The surface that this nanobody covered on its target, a DUF1330 domain-containing protein from Chloroflexota, consisted of a helical stretch and the strands beside it. The helical part was rich in glycine, alanine, valine and proline, whose compact side chains let a partner come close to the backbone. The strands offered a mixture of aliphatic and small polar groups.

Target sequence: MPAFVIGQLKEISNPDAFGGYQGAAVPTVVQYGGKLVVNSTKVEGADGDWSPSAVVVLEFESVEQARKWYHSPEYQAVIGQRFDSADSAVIIIDGD

Starting nanobody sequence: EVQLVESGGGVVQPGGSLRLSCAASGFTVSGILMYWYRQAAGIERELIAAISNTEIPGYVDSVKGRFTISRDNSENTMYLQMNSLRAEDTGLYYCARPKPGTLFFFAEEYLIWGQGTLVTVSS

A model of the two together, with the target as the first chain:
Amino acid sequence: MPAFVIGQLKEISNPDAFGGYQGAAVPTVVQYGGKLVVNSTKVEGADGDWSPSAVVVLEFESVEQARKWYHSPEYQAVIGQRFDSADSAVIIIDGD
Amino acid sequence: EVQLVESGGGVVQPGGSLRLSCAASGFTVSGILMYWYRQAAGIERELIAAISNTEIPGYVDSVKGRFTISRDNSENTMYLQMNSLRAEDTGLYYCARPKPGTLFFFAEEYLIWGQGTLVTVSS
């Protein structure tokens, strides 16, 4: 069953550093078989207190593969650049 | 003006090797996230390799260990060394990079593309 990784972005505090994060992170996603499904700033808060500025959705063939990517040495080496440059959050969803 | 031009495609036997080039103009390849995609007949383009802004490569499983992405800053060119080629590697190969200023490094509509170079692996 496919799995999804959803990244929300509320604010980019340092756009140049965030670009550096993306440039470093994309190959790790490719290496672990992630595919881009959604990448949009056209996000509408319909209800609740949830209104991110941008959303990224990645698809992996399984939740095990998504976890393997997220916890991989390659991704973990760069994850701090996201934390340092943007107000963001990531969840992993088993599409089961 | 940012442009990418692929070359080096051709006809090769299974088990053979080819080196594709992606010549860049209007920007310096150094420090830029760049991609290789391929497209077999009747199938959507698929991302097969990427090289990070810090020279870290990533490969899909189907090419890992056989293909090597690299770049040469003095030639302003990215390369794809393809070894141990198989019939299923046949297709049109494109290089790409994110449009300057985009926050959408993954989305195909936010990439700048080359014209493609054809690789045919046949016995």

All structures and binding effects described here came from calculation, not from experiment. Residues are numbered sequentially along each chain, without an antibody numbering scheme.

In the starting model, the nanobody's L33 and Y35 (CDR1), L47 (framework) and A50 and S52 (CDR2) together covered target residues G23, V26, P27 and V30, while its N53 hydrogen-bonded to the target backbone. CDR3 presented a hydrophobic run, L103 to F106, across both the helical face and the strands. Each design below carried one replacement and was compared with the baseline, the best design up to that point.

The first design, A107N in CDR3, was predicted to strengthen binding greatly. Alanine had only grazed target residues L36 and N39. Asparagine lay against N39 and hydrogen-bonded to both its backbone and its side chain, as an amide with a donor and an acceptor can. Farther away, the nanobody's Y59 and K64 gained contacts with target Q31, so the benefit may not have been purely local. This design became the baseline.

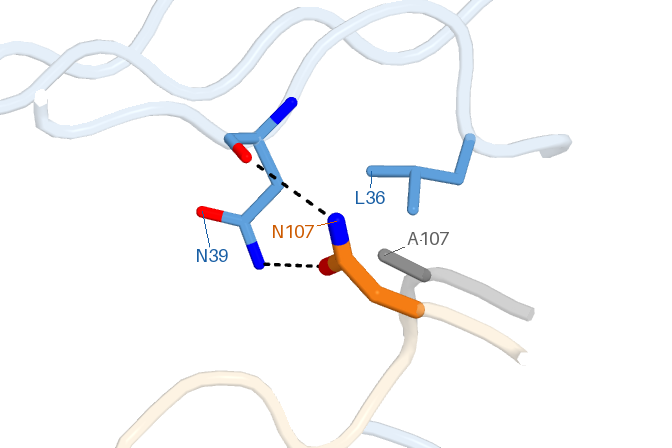
A107N beside target L36 and N39, with the old side chain in gray, the new one in orange and target residues in blue. These views use one predicted model apiece and draw its polar contacts as dashes; the text goes by what most predictions agree on, which may be fewer bonds.

With F106V, also in CDR3, computed binding went down sharply. Phenylalanine had rested on a hydrophobic patch formed by target V26, V29, V30, L36 and L58. The valine design could not be placed reliably on the target, probably because so short a side chain could not span that patch.

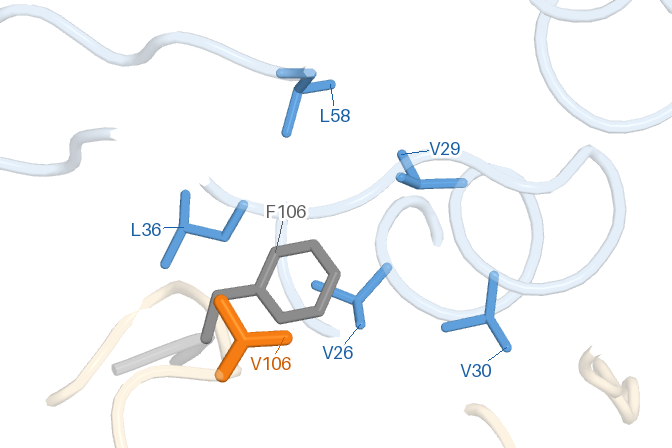
F106V laid onto the earlier design's pose, with target V26, V29, V30, L36 and L58.

The CDR2 replacement Y59Q was strongly disfavored by the calculation. The backbone of Y59 had hydrogen-bonded to target Q31, whereas glutamine merely brushed V30 and Q31, and the nanobody's N53, K64 and N107 also lost contacts. Glutamine has the same backbone groups, so the tyrosine side chain presumably helped to position them.

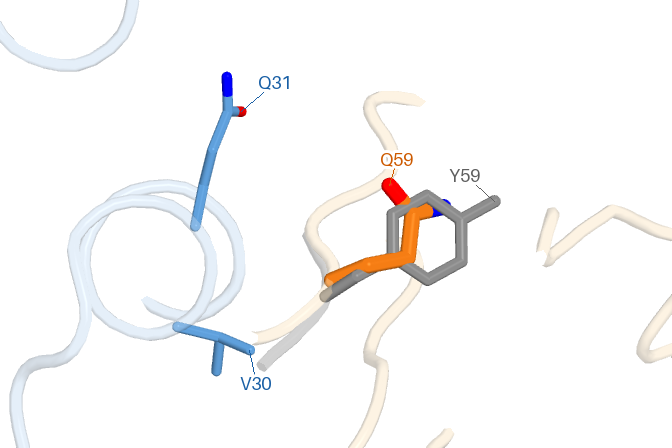
Y59Q near target V30 and Q31.

Y59D, at the same position, had a large negative predicted effect. No dependable model of the complex emerged to show what became of the bond to target Q31. Aspartate is short and costly to remove from water, which may have made it a poor substitute for an aromatic ring.

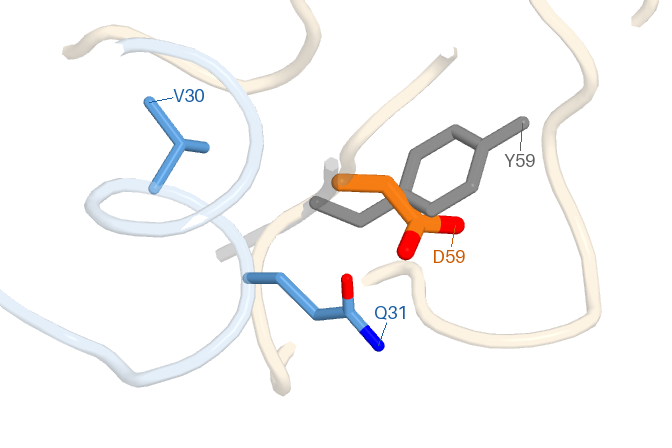
Y59D, shown with V30 and Q31 of the target.

Elsewhere in CDR2, S52R was predicted to weaken binding severely. Serine had sat against target P27, and with arginine the nanobody's placement became uncertain. A long, charged side chain was likely hard to accommodate where the loop ran so close to the helical face.

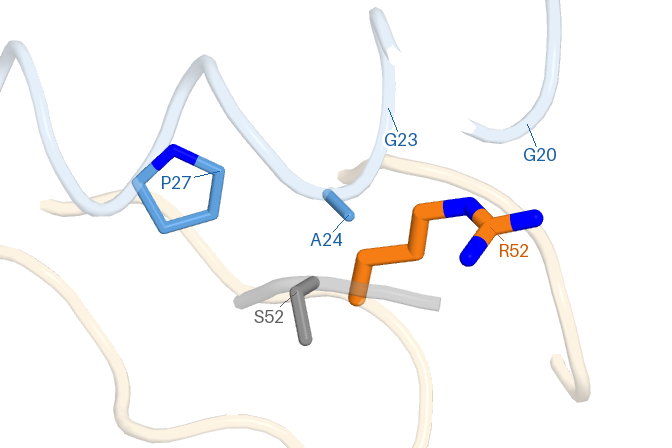
S52R with target G20, G23, A24 and P27.

Computed binding fell steeply with Y59G. Where tyrosine had supported a backbone bond to target Q31, glycine gave no trustworthy binding geometry. Removing a side chain takes away packing and frees the main chain, and either could have unsettled this segment.

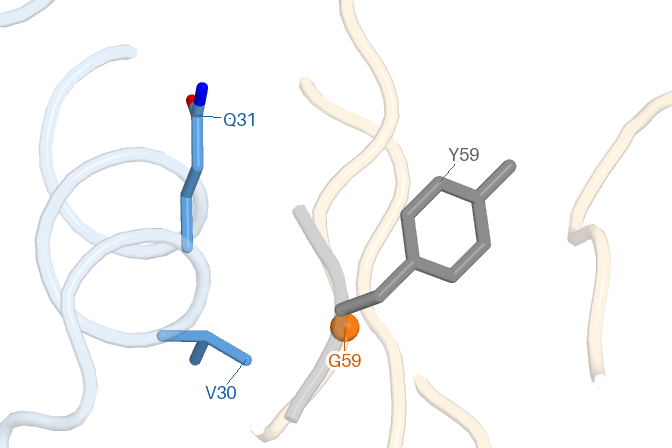
Y59G alongside target V30 and Q31.

In CDR1, L33V was heavily disfavored. Leucine had reached target G23, V26 and P27, but valine, a carbon shorter and branched nearer the backbone, kept only G23. The backbone bond between nanobody N53 and target G23 also disappeared, as did packing by the nanobody's K64 on Q31 and F106 on V30. Leucine's reach appeared to help seat the wider interface.

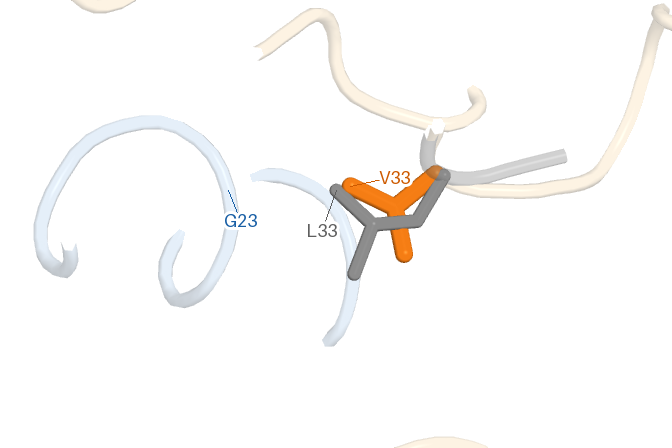
L33V and target G23, with the old binder laid onto the new pose.

The predicted effect of F106W in CDR3 was positive. Tryptophan kept the contacts with target V26, V29, V30 and L36, though not L58. The neighboring F105 gave up its packing on target G23 and gained a hydrogen bond from its backbone to target Q22. Taken with the valine result, this suggested that the aliphatic patch suited a broad aromatic ring. W106 joined N107 in the baseline.

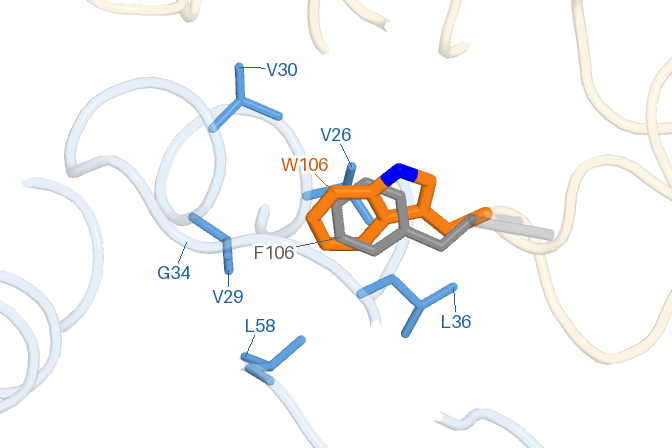
F106W among target V26, V29, V30, G34, L36 and L58.

F104S, in the same loop, sent computed binding far down. The phenyl ring had lain against target N39 and T41, while serine scarcely reached N39. Hydrogen bonds made by the nanobody's N53, Y59 and N107 were lost too, as if the ring had steadied contacts well beyond its own.

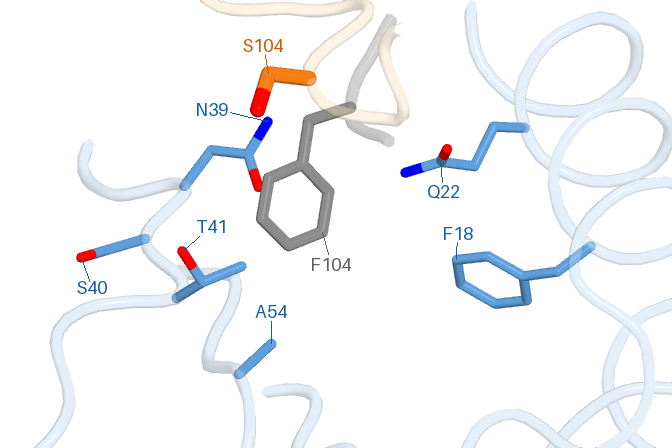
F104S with target F18, Q22, N39, S40, T41 and A54.

The next design, F104N, was predicted to weaken binding. Asparagine lost the ring's contact with target T41 but hydrogen-bonded to the backbone and side chain of N39. Meanwhile nanobody N107 lost its own bonds to N39, and F105 traded its bond to target Q22 for packing on G23. The two nanobody asparagines seemed to compete for one partner, so the new bonds merely displaced existing ones.

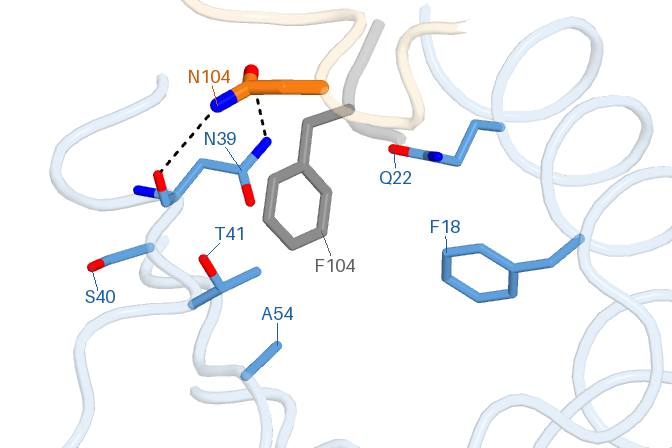
F104N in the vicinity of target F18, Q22, N39, S40, T41 and A54.

For S52F in CDR2, the predicted effect was strongly negative. Phenylalanine met target G20, G23 and A24 in place of serine's P27, and the adjacent nanobody residue N53 lost its hydrogen bonds to the backbone of G20 and G23. Bulk was the likely problem, as with arginine: the ring found surface to cover at its neighbor's expense.

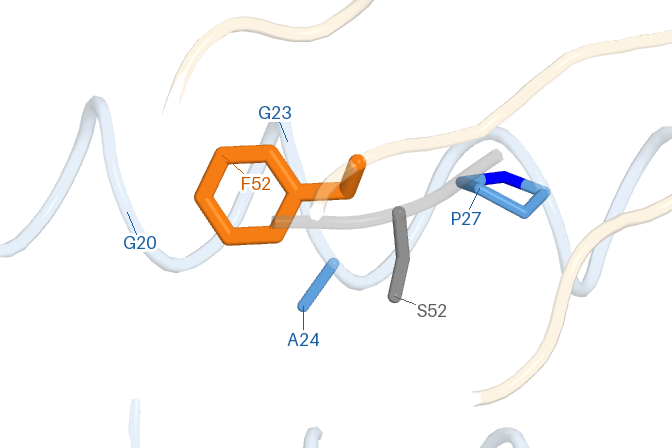
S52F beside target G20, G23, A24 and P27.

Y59M left computed binding essentially unchanged. Methionine preserved the backbone hydrogen bond to target Q31, which implied that neither tyrosine's ring nor its hydroxyl was essential. A fairly long, nonpolar side chain apparently served as well. The baseline retained tyrosine.

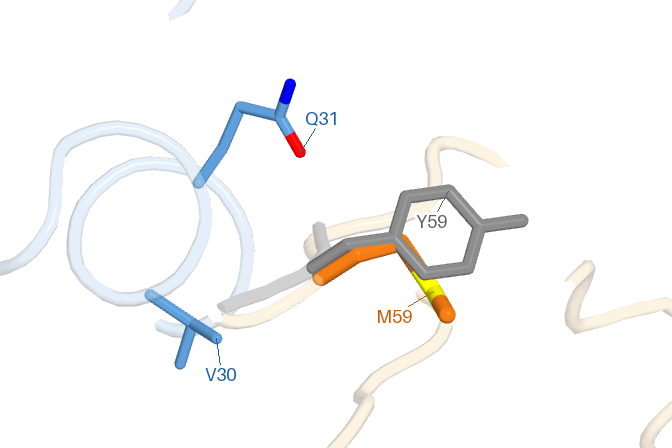
Y59M with target V30 and Q31.

The calculation favored E55D, another CDR2 replacement. Neither glutamate nor aspartate made lasting contact with the target, so the contacts did not explain the result. The replacement kept the negative charge while shortening the side chain by one methylene. D55 was carried forward with W106 and N107.

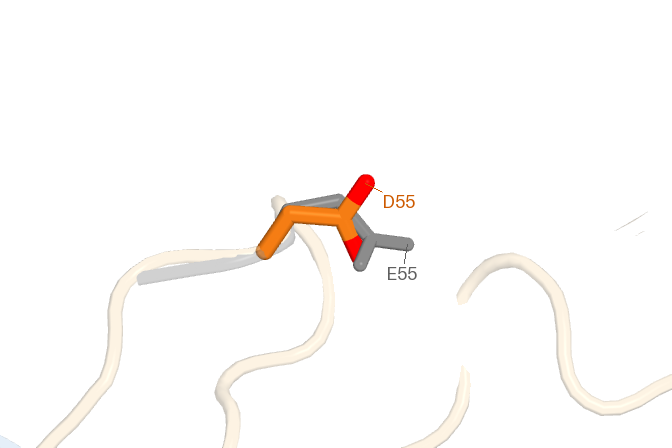
E55D, with no target residue close enough to be drawn.

With I51F, also in CDR2, the predicted effect was about neutral. Isoleucine and phenylalanine each made only glancing contact with target P27, so the larger side chain added nothing evident to the interface. The replacement was not kept.

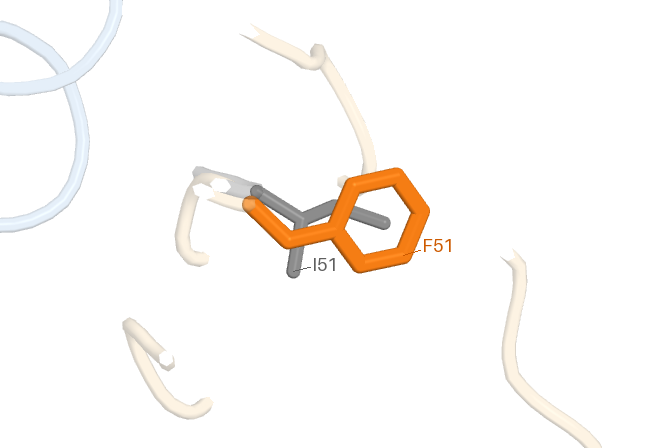
I51F, with no target residue near enough to appear.

Y35F in CDR1 was disfavored by the calculation. Both rings lay on target V26, but contacts shifted elsewhere. The nanobody's N53, L103 and F104 lost packing on target A24, I12 and S40, respectively, although F104 gained a backbone bond to N39 and W106 reached L58. The tyrosine hydroxyl had shown no bond to the target, so it may have acted indirectly, by organizing the binding loops.

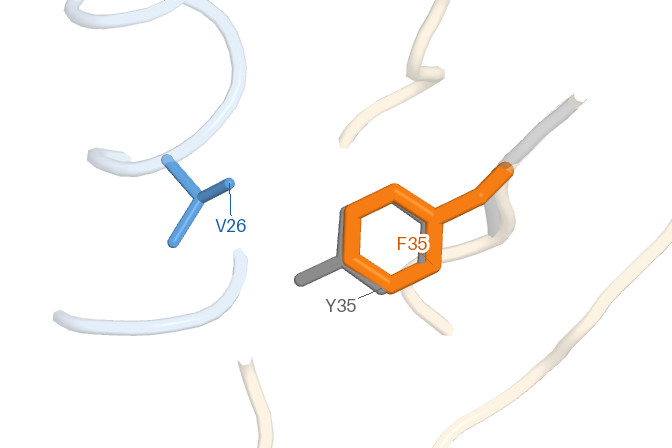
Y35F next to target V26.

In CDR3, L103D was predicted to weaken binding substantially. Leucine had packed against target I12 and hydrogen-bonded through its backbone to Q22. Aspartate held no persistent contact, and nanobody N53 lost its hold on target G23 and A24. A new contact between N107 and target L36 did not compensate. A carboxylate was presumably a poor partner for the hydrocarbon side chain of I12.

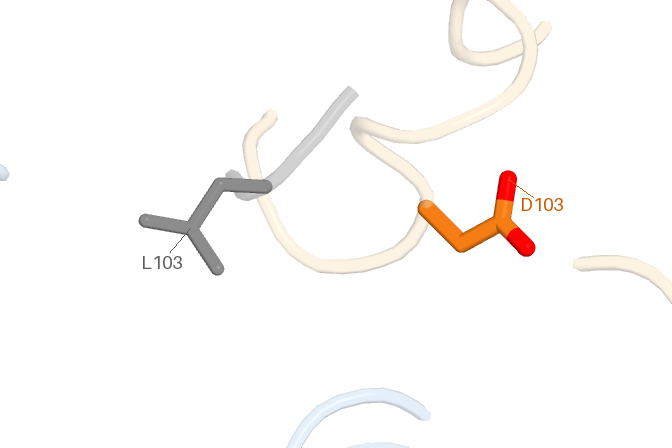
L103D with the old binder laid onto the new pose and no target residue close enough to be drawn.

Y59W in CDR2 lowered computed binding by a wide margin. Tryptophan only skimmed target V30 and Q31, without tyrosine's backbone bond, and framework residue K64 lost both its hydrogen bond and its packing with Q31. Hydrophobicity alone thus seemed insufficient here. The rigid indole may have been too wide for a space that accepted tyrosine or flexible methionine.

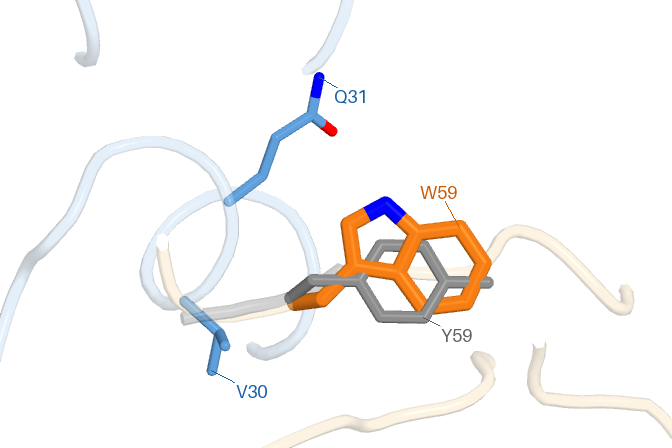
Y59W near V30 and Q31 of the target.

The predicted effect of L103G in CDR3 was large and negative. Leucine had engaged target I12 and Q22, whereas the glycine design yielded no convincing bound arrangement. Since glycine introduces no charge, the loss of leucine's nonpolar bulk was the simplest explanation shared with the aspartate result.

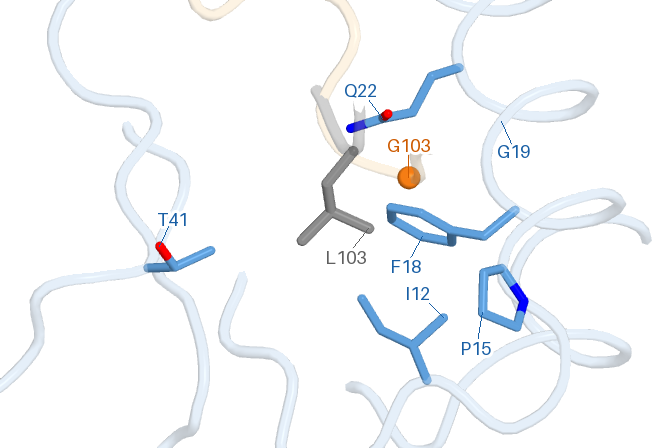
L103G with target I12, P15, F18, G19, Q22 and T41.

The best design of the series was E55D/F106W/A107N. It was predicted to bind far better than the starting nanobody, and its interface was modelled with confidence.

Final nanobody sequence: EVQLVESGGGVVQPGGSLRLSCAASGFTVSGILMYWYRQAAGIERELIAAISNTDIPGYVDSVKGRFTISRDNSENTMYLQMNSLRAEDTGLYYCARPKPGTLFFWNEEYLIWGQGTLVTVSS

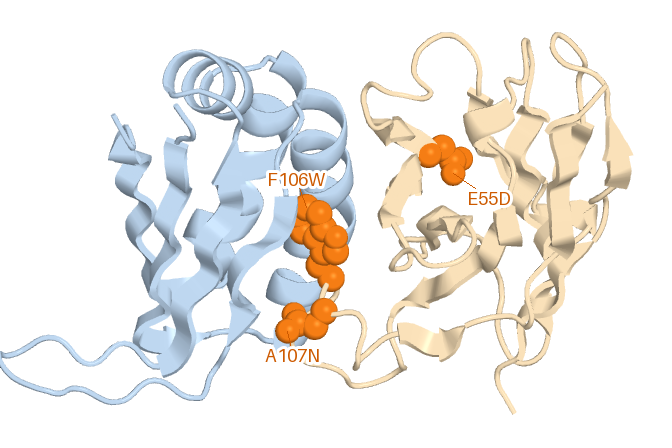
The whole final complex, with the target in pale blue, the nanobody in pale orange and the side chains that differ from the start as orange spheres.

Against this target, the predictions favored a hydrophobic CDR3 segment ending in a hydrogen-bonding residue. That meant leucine at nanobody position 103 against target I12, phenylalanine at 104 beside N39 and T41, and a large aromatic at 106 over V26, V29, V30 and L36, with tryptophan preferred. Asparagine at 107 paired with target N39. Along the helical face, they favored leucine at 33, tyrosine at 35 and a small residue at 52, which left nanobody N53 room to reach the target backbone. Tyrosine or methionine at 59 maintained the backbone bond to target Q31, and aspartate was preferred to glutamate at 55 without an evident structural reason.

The predictions argued against small or polar substitutes for the CDR3 hydrophobes tested, a shorter side chain at 33, removal of the hydroxyl at 35 and bulk at 52. At 59 they disfavored glutamine, aspartate, glycine and tryptophan. New contacts at 52 and 104 brought no predicted gain when they came at the cost of hydrogen bonds that a neighbor already made.